Designing a nanobody against a Saprospira DUF7793 protein

The target is a DUF7793 domain-containing protein from Saprospira, possibly just one domain of it: MDELQKLGETQNSVFFLSVDGIIYIKTVNSMPLTKEVMQENFELVQKISLDLGRPLKVFAESSKMQRLNRCAREYMRSEEAKSYDQYVVGSALLTPNQLSKMLGNFIIGLRKQARPIKVFTNEVAALDWLKAL

The starting nanobody, numbered sequentially along its chain, is: QVQLQESGGGLVQPGGSLRLSCAASGLISNRFEMSWYRQAPGKERELVATTGRLLDSRQYADSVKGRFTISRDNAKNTVSLQMNSLKPEDTAVYYCNLEKFYRYSDINYWGQGTQVTVSS

All structures and binding outcomes here are computed predictions, not measurements.

1. Does Y102R, in the binder's CDR3, help or harm binding? It is predicted to harm it. Y102 rests against target E3, whereas arginine only brushes target D2, E3, L4 and K26. A positive charge looks suited to this acidic stretch, but it forms no salt bridge and apparently cannot replace the ring's packing.

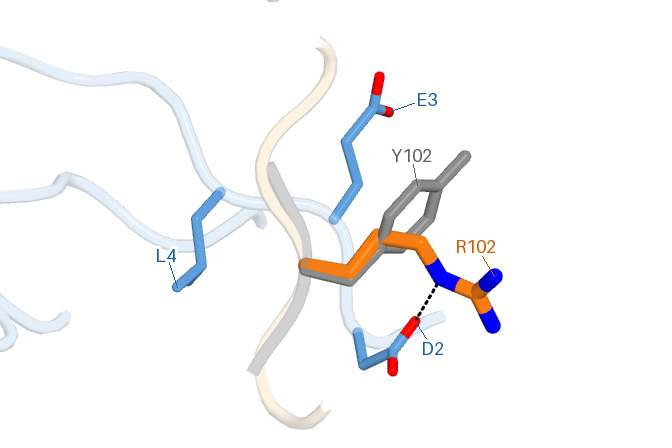
Y102R beside target D2, E3 and L4, with the old side chain in gray, the new one in orange and target residues in blue. Here and below, any dashes link polar atoms that lie close in one sampled model; the text goes by what most predictions agree on, which may be fewer bonds.

2. Is combining R53L in CDR2 with F101Y and Y102L in CDR3 a neutral change? No, it is predicted to be detrimental. In the starting design, R53 grazes target Q5, F101 lies against target L4, K6 and F16, and Y102 meets target E3. The variant cannot be placed reliably on the target, so contacts cannot show which replacement is responsible.

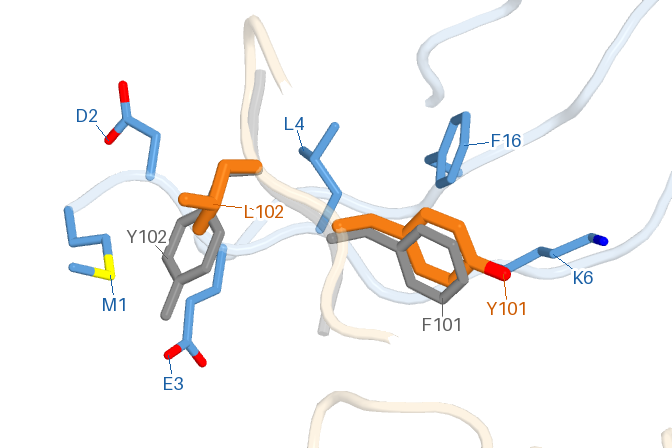
F101Y and Y102L with target M1, D2, E3, L4, K6 and F16.

3. Suppose F101Y alone is introduced. What happens to binding? Little change is predicted. Tyrosine keeps the backbone-to-backbone hydrogen bond with target L4 and the packing against target L4, K6 and F16, so its hydroxyl seems to add little. Binder L55 picks up a contact with target K47, but the starting design remains the best so far.

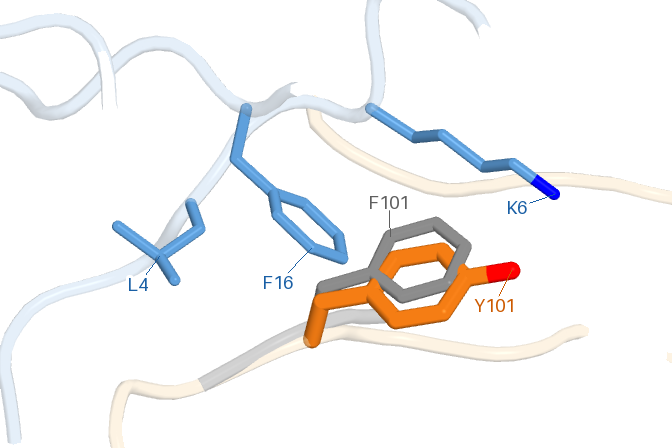
F101Y with target L4, K6 and F16.

4. How does binding shift, if at all, with F32A in CDR1 plus K100R and F101Y? It shifts upward in the prediction. A32 gives up a backbone hydrogen bond to target Q5 and only skims target E3. R100 keeps the salt bridge to target E3 and also packs against it, while Y101 preserves the old contacts. In CDR2, binder L54 gains target L52, and binder L55 gains target K47 and I48. Closer packing on that helix may contribute, though this variant cannot apportion credit. All three replacements carry forward.

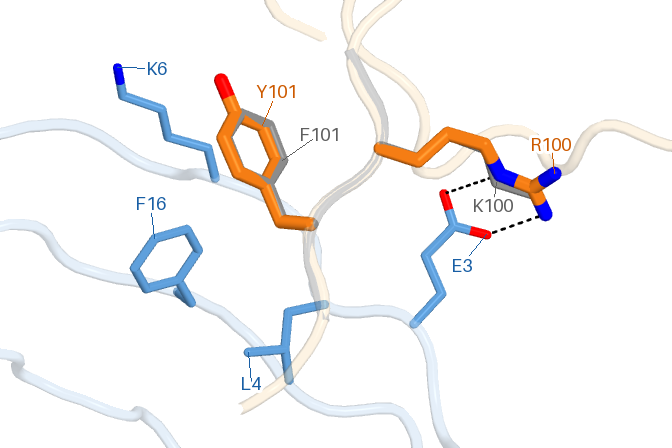
F101Y and K100R with target E3, L4, K6 and F16.

5. Do L54G, L55P and Y104S together help or harm? They harm predicted binding greatly, leaving no dependable pose. In the best design so far, the two CDR2 leucines cover target L7 and the helix residues K47, I48, D51 and L52, while binder Y104 hydrogen-bonds to target E123. Lost hydrophobic surface, an altered loop backbone and serine's short reach could each play a part.

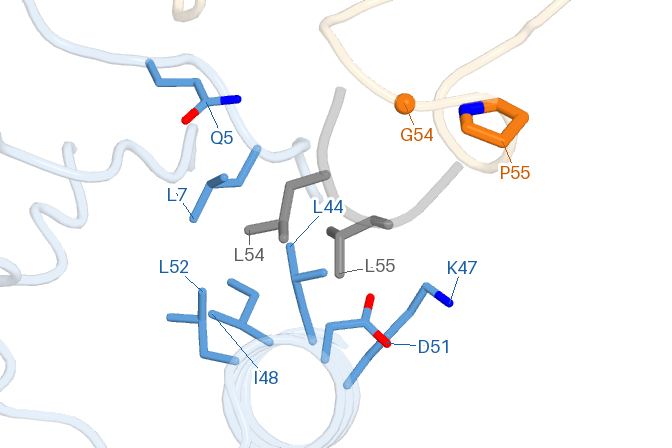
L54G and L55P laid onto the earlier design's pose, near target L7, K47, I48, D51 and L52.

6. Is the reversion R100K neutral as far as binding goes? Yes, it is predicted to be. Lysine still touches target E3, though without the salt bridge. Binder A32 gains a backbone hydrogen bond to that same glutamate, and binder R103 reaches target M1. This variant differs from variant 3 only by F32A, which suggests that alanine accounts for much of the earlier gain. The best design so far keeps R100.

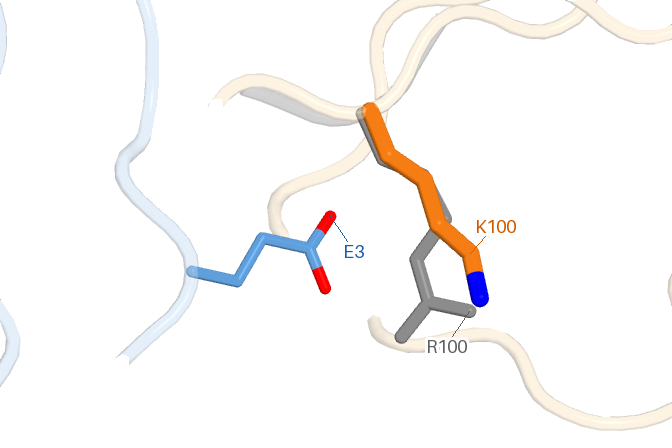
R100K beside target E3.

7. Suppose R103F and Y104V are introduced into CDR3. What happens? Binding is expected to weaken sharply. R103 forms salt bridges with target E61 and E123, despite lying near the like-charged target K26. Phenylalanine packs against target Y24, F59, E61 and E123 and makes a backbone hydrogen bond to K26, but cannot pair with the acids. V104 loses the hydrogen bond to target E123 and hardly reaches target M1. The new contacts, including some between CDR2 and target K6, apparently fail to repay the lost polar ones.

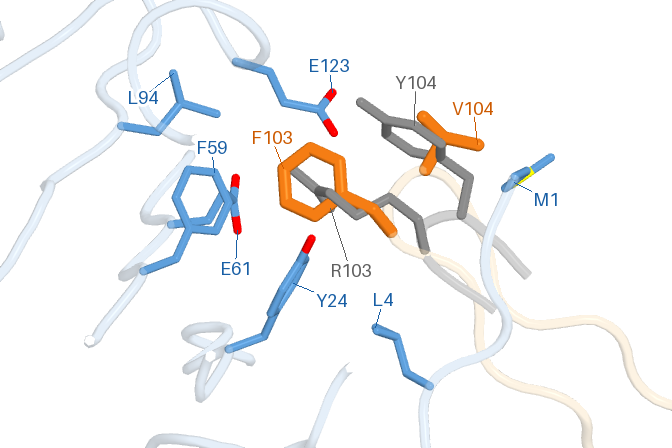
R103F and Y104V with target M1, Y24, F59, E61 and E123.

8. Which way, if any, does binding move with R100L and R103K? It moves far downward in the prediction, and no reliable pose emerges. Leucine cannot reproduce R100's salt bridge to target E3. Lysine keeps the charge at position 103, but may span target E61 and E123 less well than arginine's broad guanidinium group. The two effects cannot be separated here.

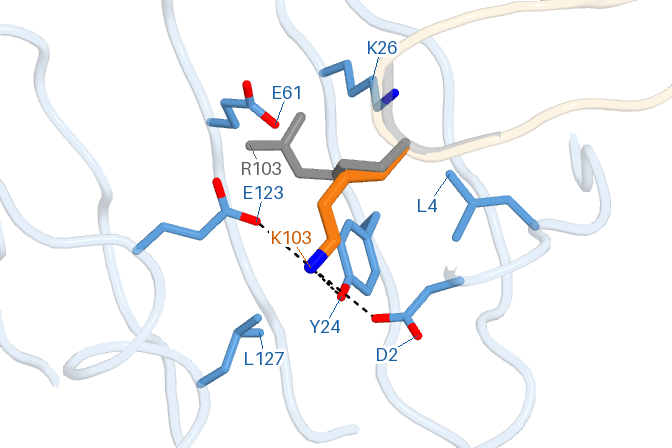
R103K with target Y24, K26, E61 and E123.

9. Does pairing R31Y in CDR1 with Y101L help or harm? It is predicted to do severe harm. Binder R31 lies against target E3, Q5 and V19 and hydrogen-bonds to the backbone of target L17, while binder Y101 sits on target L4, K6 and F16. A rigid ring may fit poorly where the flexible arginine lies, but with no trustworthy pose and two replacements, the cause stays open.

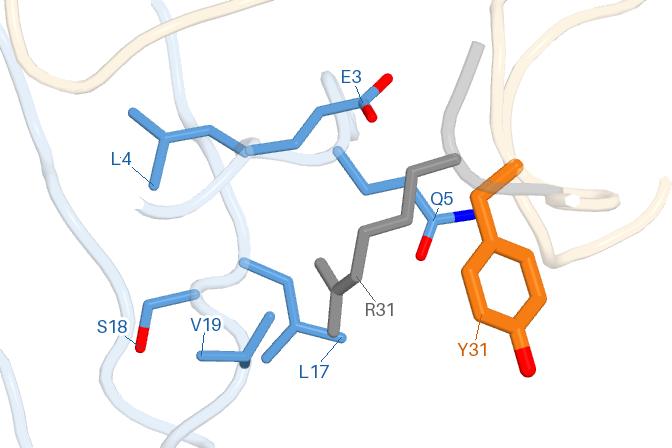
R31Y laid onto the earlier design's pose, near target E3, Q5, L17 and V19.

10. Is the set L55E, R100S and S105G neutral? No, it is modelled as strongly detrimental, with no settled placement on the target. Glutamate puts a negative charge where L55 meets target L7, K47, I48 and D51, a partly hydrophobic patch that already holds an acid. Serine removes the positive charge facing target E3. Either could matter, as could glycine's flexibility, although S105 itself only grazes target M1.

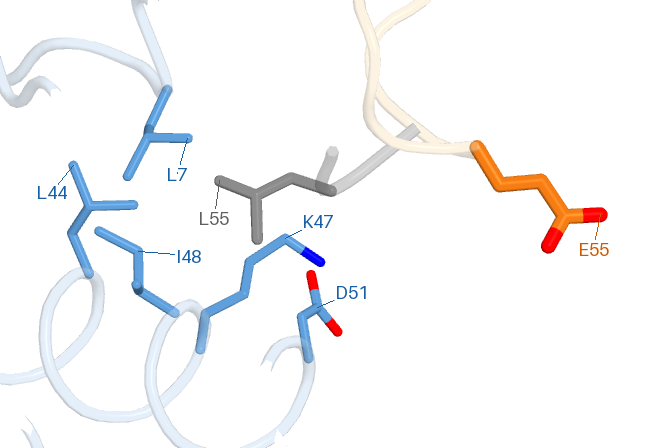
L55E laid onto the earlier design's pose, near target L7, L44, K47, I48 and D51.

11. Suppose CDR3 takes R100N, Y102R and S105G. What happens to binding? It is predicted to weaken greatly, and the pose is too uncertain to read. The variant removes both the arginine paired with target E3 and the ring lying along target M1, D2 and E3. Y102R is already unfavorable alone in variant 1, and the lost charge at position 100 and a looser loop may add to the cost.

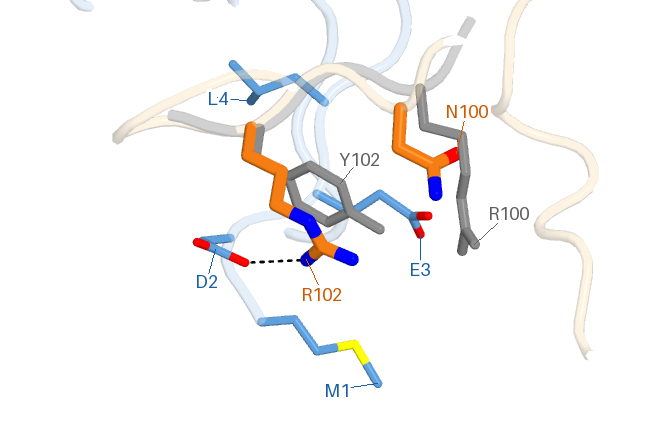
Y102R and R100N with target M1, D2, E3 and L4.

12. How does binding shift, if at all, with Y101N? It hardly shifts in the prediction. Asparagine keeps the backbone hydrogen bond with target L4 and still touches F16, but loses the packing on target L4 and K6. Binder E33 and E99 now form salt bridges with target K6, and binder R31 bonds to the backbone of target E3, while binder L55 leaves target L7. These gains may offset the losses, so a ring seems dispensable here. Y101 stays.

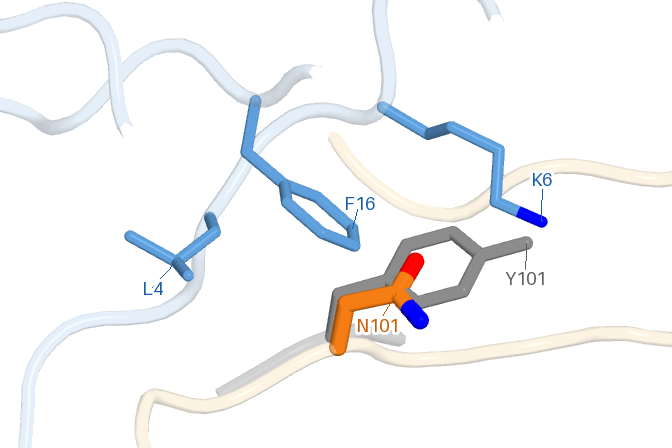
Y101N with target L4, K6 and F16.

13. Does R31K help or harm binding? Neither, really, according to the prediction. Lysine still lies against target E3 and Q5, but loses the contact with target V19 and the hydrogen bond to the backbone of target L17. A long, positive side chain near that glutamate seems to be enough. The best design so far retains R31.

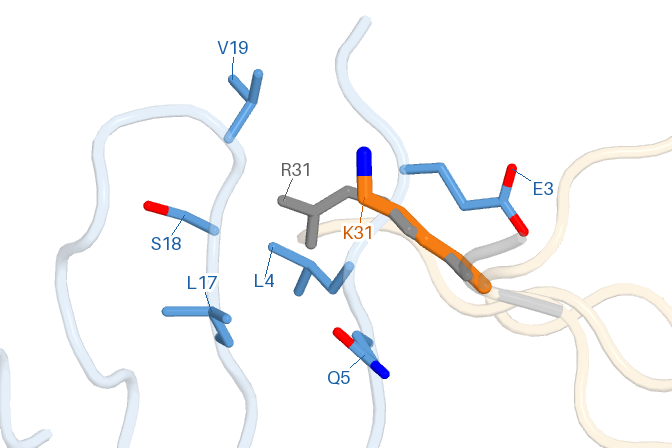
R31K with target E3, Q5, L17 and V19.

14. Is R100N with R103S a neutral change? No, it is predicted to be highly detrimental, and no credible pose is found. The two arginines supply salt bridges to target E3, E61 and E123. Short, uncharged side chains cannot make these, which plausibly leaves CDR3 poorly anchored at both acidic sites.

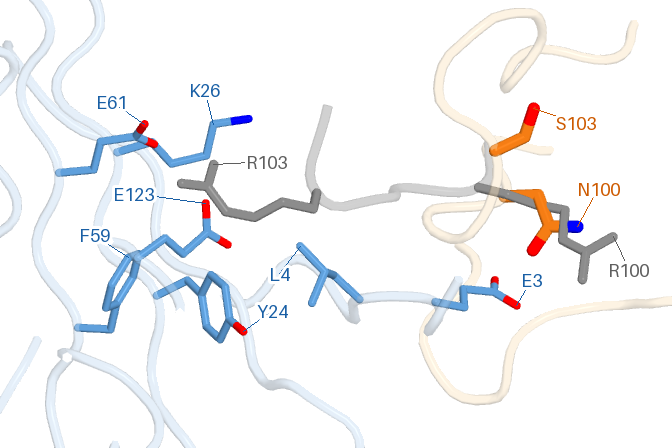
R103S and R100N laid onto the earlier design's pose, near target E3, Y24, E61 and E123.

15. Suppose S29R, L54P and Y104I are introduced, one in each CDR. What happens? Predicted binding falls steeply. R29 touches target E3 but loses serine's hydrogen bond to it. P54 no longer holds target L7 and L52, and I104 loses the hydrogen bond to target E123. Binder D56 also ends up near the like-charged target E9. Every loop gives something up, so no single replacement can be blamed.

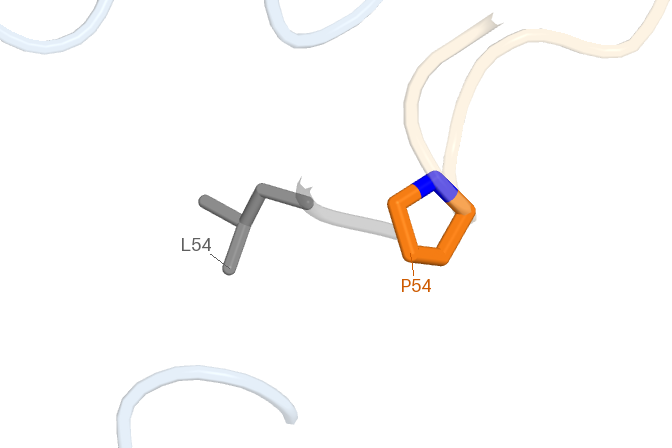
L54P, with the earlier binder laid onto the variant's pose.

16. Which way, if any, does binding move with I28T in CDR1 and Y102F? It is predicted to move upward. Neither residue at position 28 has a lasting target contact, and F102 covers target M1, D2 and E3 just as tyrosine does. Elsewhere, binder R53 gains a salt bridge to target D51 and takes over target L7 from binder L54 and L55, and L54 also leaves target L52. Binder R31 adds a hydrogen bond to the backbone of target E3. Contacts at the replaced positions do not explain the gain, and both replacements carry forward.

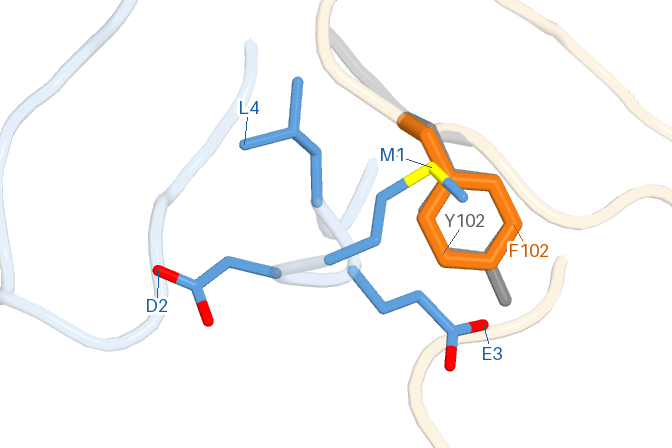
Y102F with target M1, D2, E3 and L4.

17. Does G52I in CDR2 help or harm? It helps predicted binding. Glycine makes no steady contact, whereas isoleucine settles against K6 and L7 on a target strand. Binder L54 regains target L7 from binder R53 and forms a backbone-to-backbone hydrogen bond with it, and binder A32 gains a backbone hydrogen bond to target E3. Some CDR2 packing on target K47 and D51 is lost. The branched side chain probably fills a gap and steadies the loop along the strand. G52I carries forward.

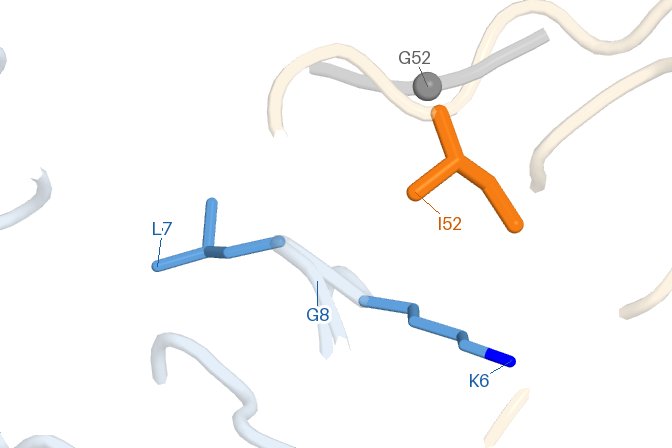
G52I with target K6, L7 and G8.

18. Is I52H with Y101M neutral for binding? No, it is predicted to be very detrimental. Histidine still contacts target K6 and L7, and methionine keeps the backbone bond to target L4 while losing the packing against it. Binder L55 gains target L7, I48 and D51, but binder L54's backbone bond to target L7, R53's salt bridge to target D51 and A32's bond to target E3 all disappear. Since position 101 tolerates even asparagine, histidine displacing CDR2 is a plausible cause, though it is not tested alone.

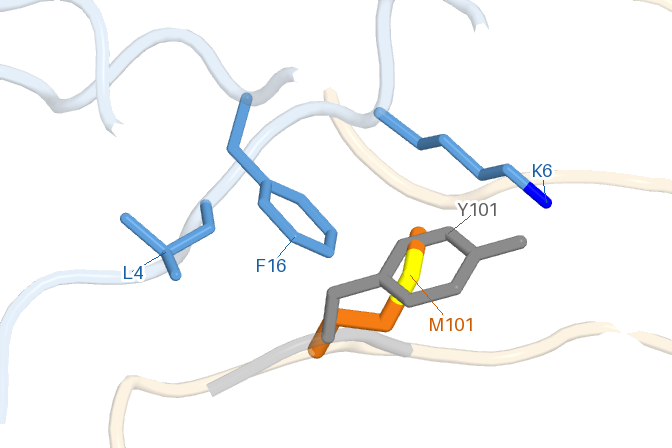
Y101M with target L4, K6 and F16.

The best design overall is variant 17, which carries I28T, F32A, G52I, K100R, F101Y and Y102F. It is predicted to bind far better than the start, with a confidently modelled interface.

Its sequence is: QVQLQESGGGLVQPGGSLRLSCAASGLTSNRAEMSWYRQAPGKERELVATTIRLLDSRQYADSVKGRFTISRDNAKNTVSLQMNSLKPEDTAVYYCNLERYFRYSDINYWGQGTQVTVSS

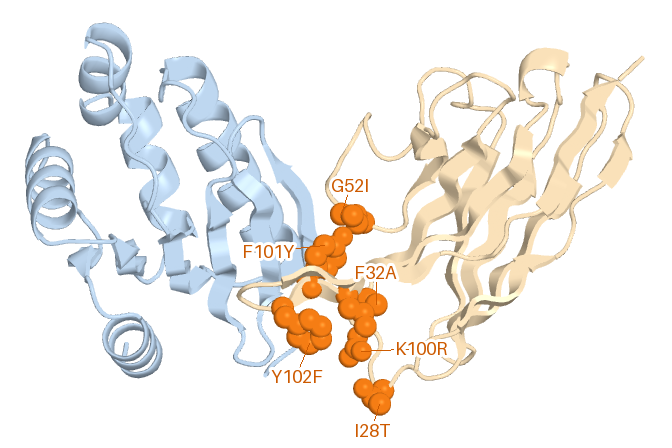
The whole final complex, with the target in pale blue, the binder in pale orange and side chains that differ from the start as orange spheres.

What does this target want from a binder? Around the target's acidic N-terminus, especially E3, the predictions favor arginine or lysine at binder positions 31 and 100, an aromatic ring at 102 and probably a small residue at 32, with binder S29 adding a hydrogen bond. Binder position 101 pairs its backbone with target L4 and accepts phenylalanine, tyrosine or asparagine. At target E61 and E123, the favored arrangement is binder R103 bridging both acids, with Y104 hydrogen-bonding alongside.

In CDR2, the predictions favor isoleucine at 52 against target K6 and L7, and leucine at 54, which bonds to the backbone of target L7 and reaches target L44 and I48. Binder L55 covers target G8 and E9. Complementary charges surround this patch, as binder R53, D56 and R58 pair with target D51, K47 and E9, respectively.

The predictions argue against arginine at binder position 102. They also disfavor removing the charge at 100, replacing R103 or Y104, putting glycine or proline at 54 or proline or glutamate at 55, and the pairs R31Y with Y101L and I52H with Y101M. Those further warnings come from combined replacements, so the share of each remains uncertain.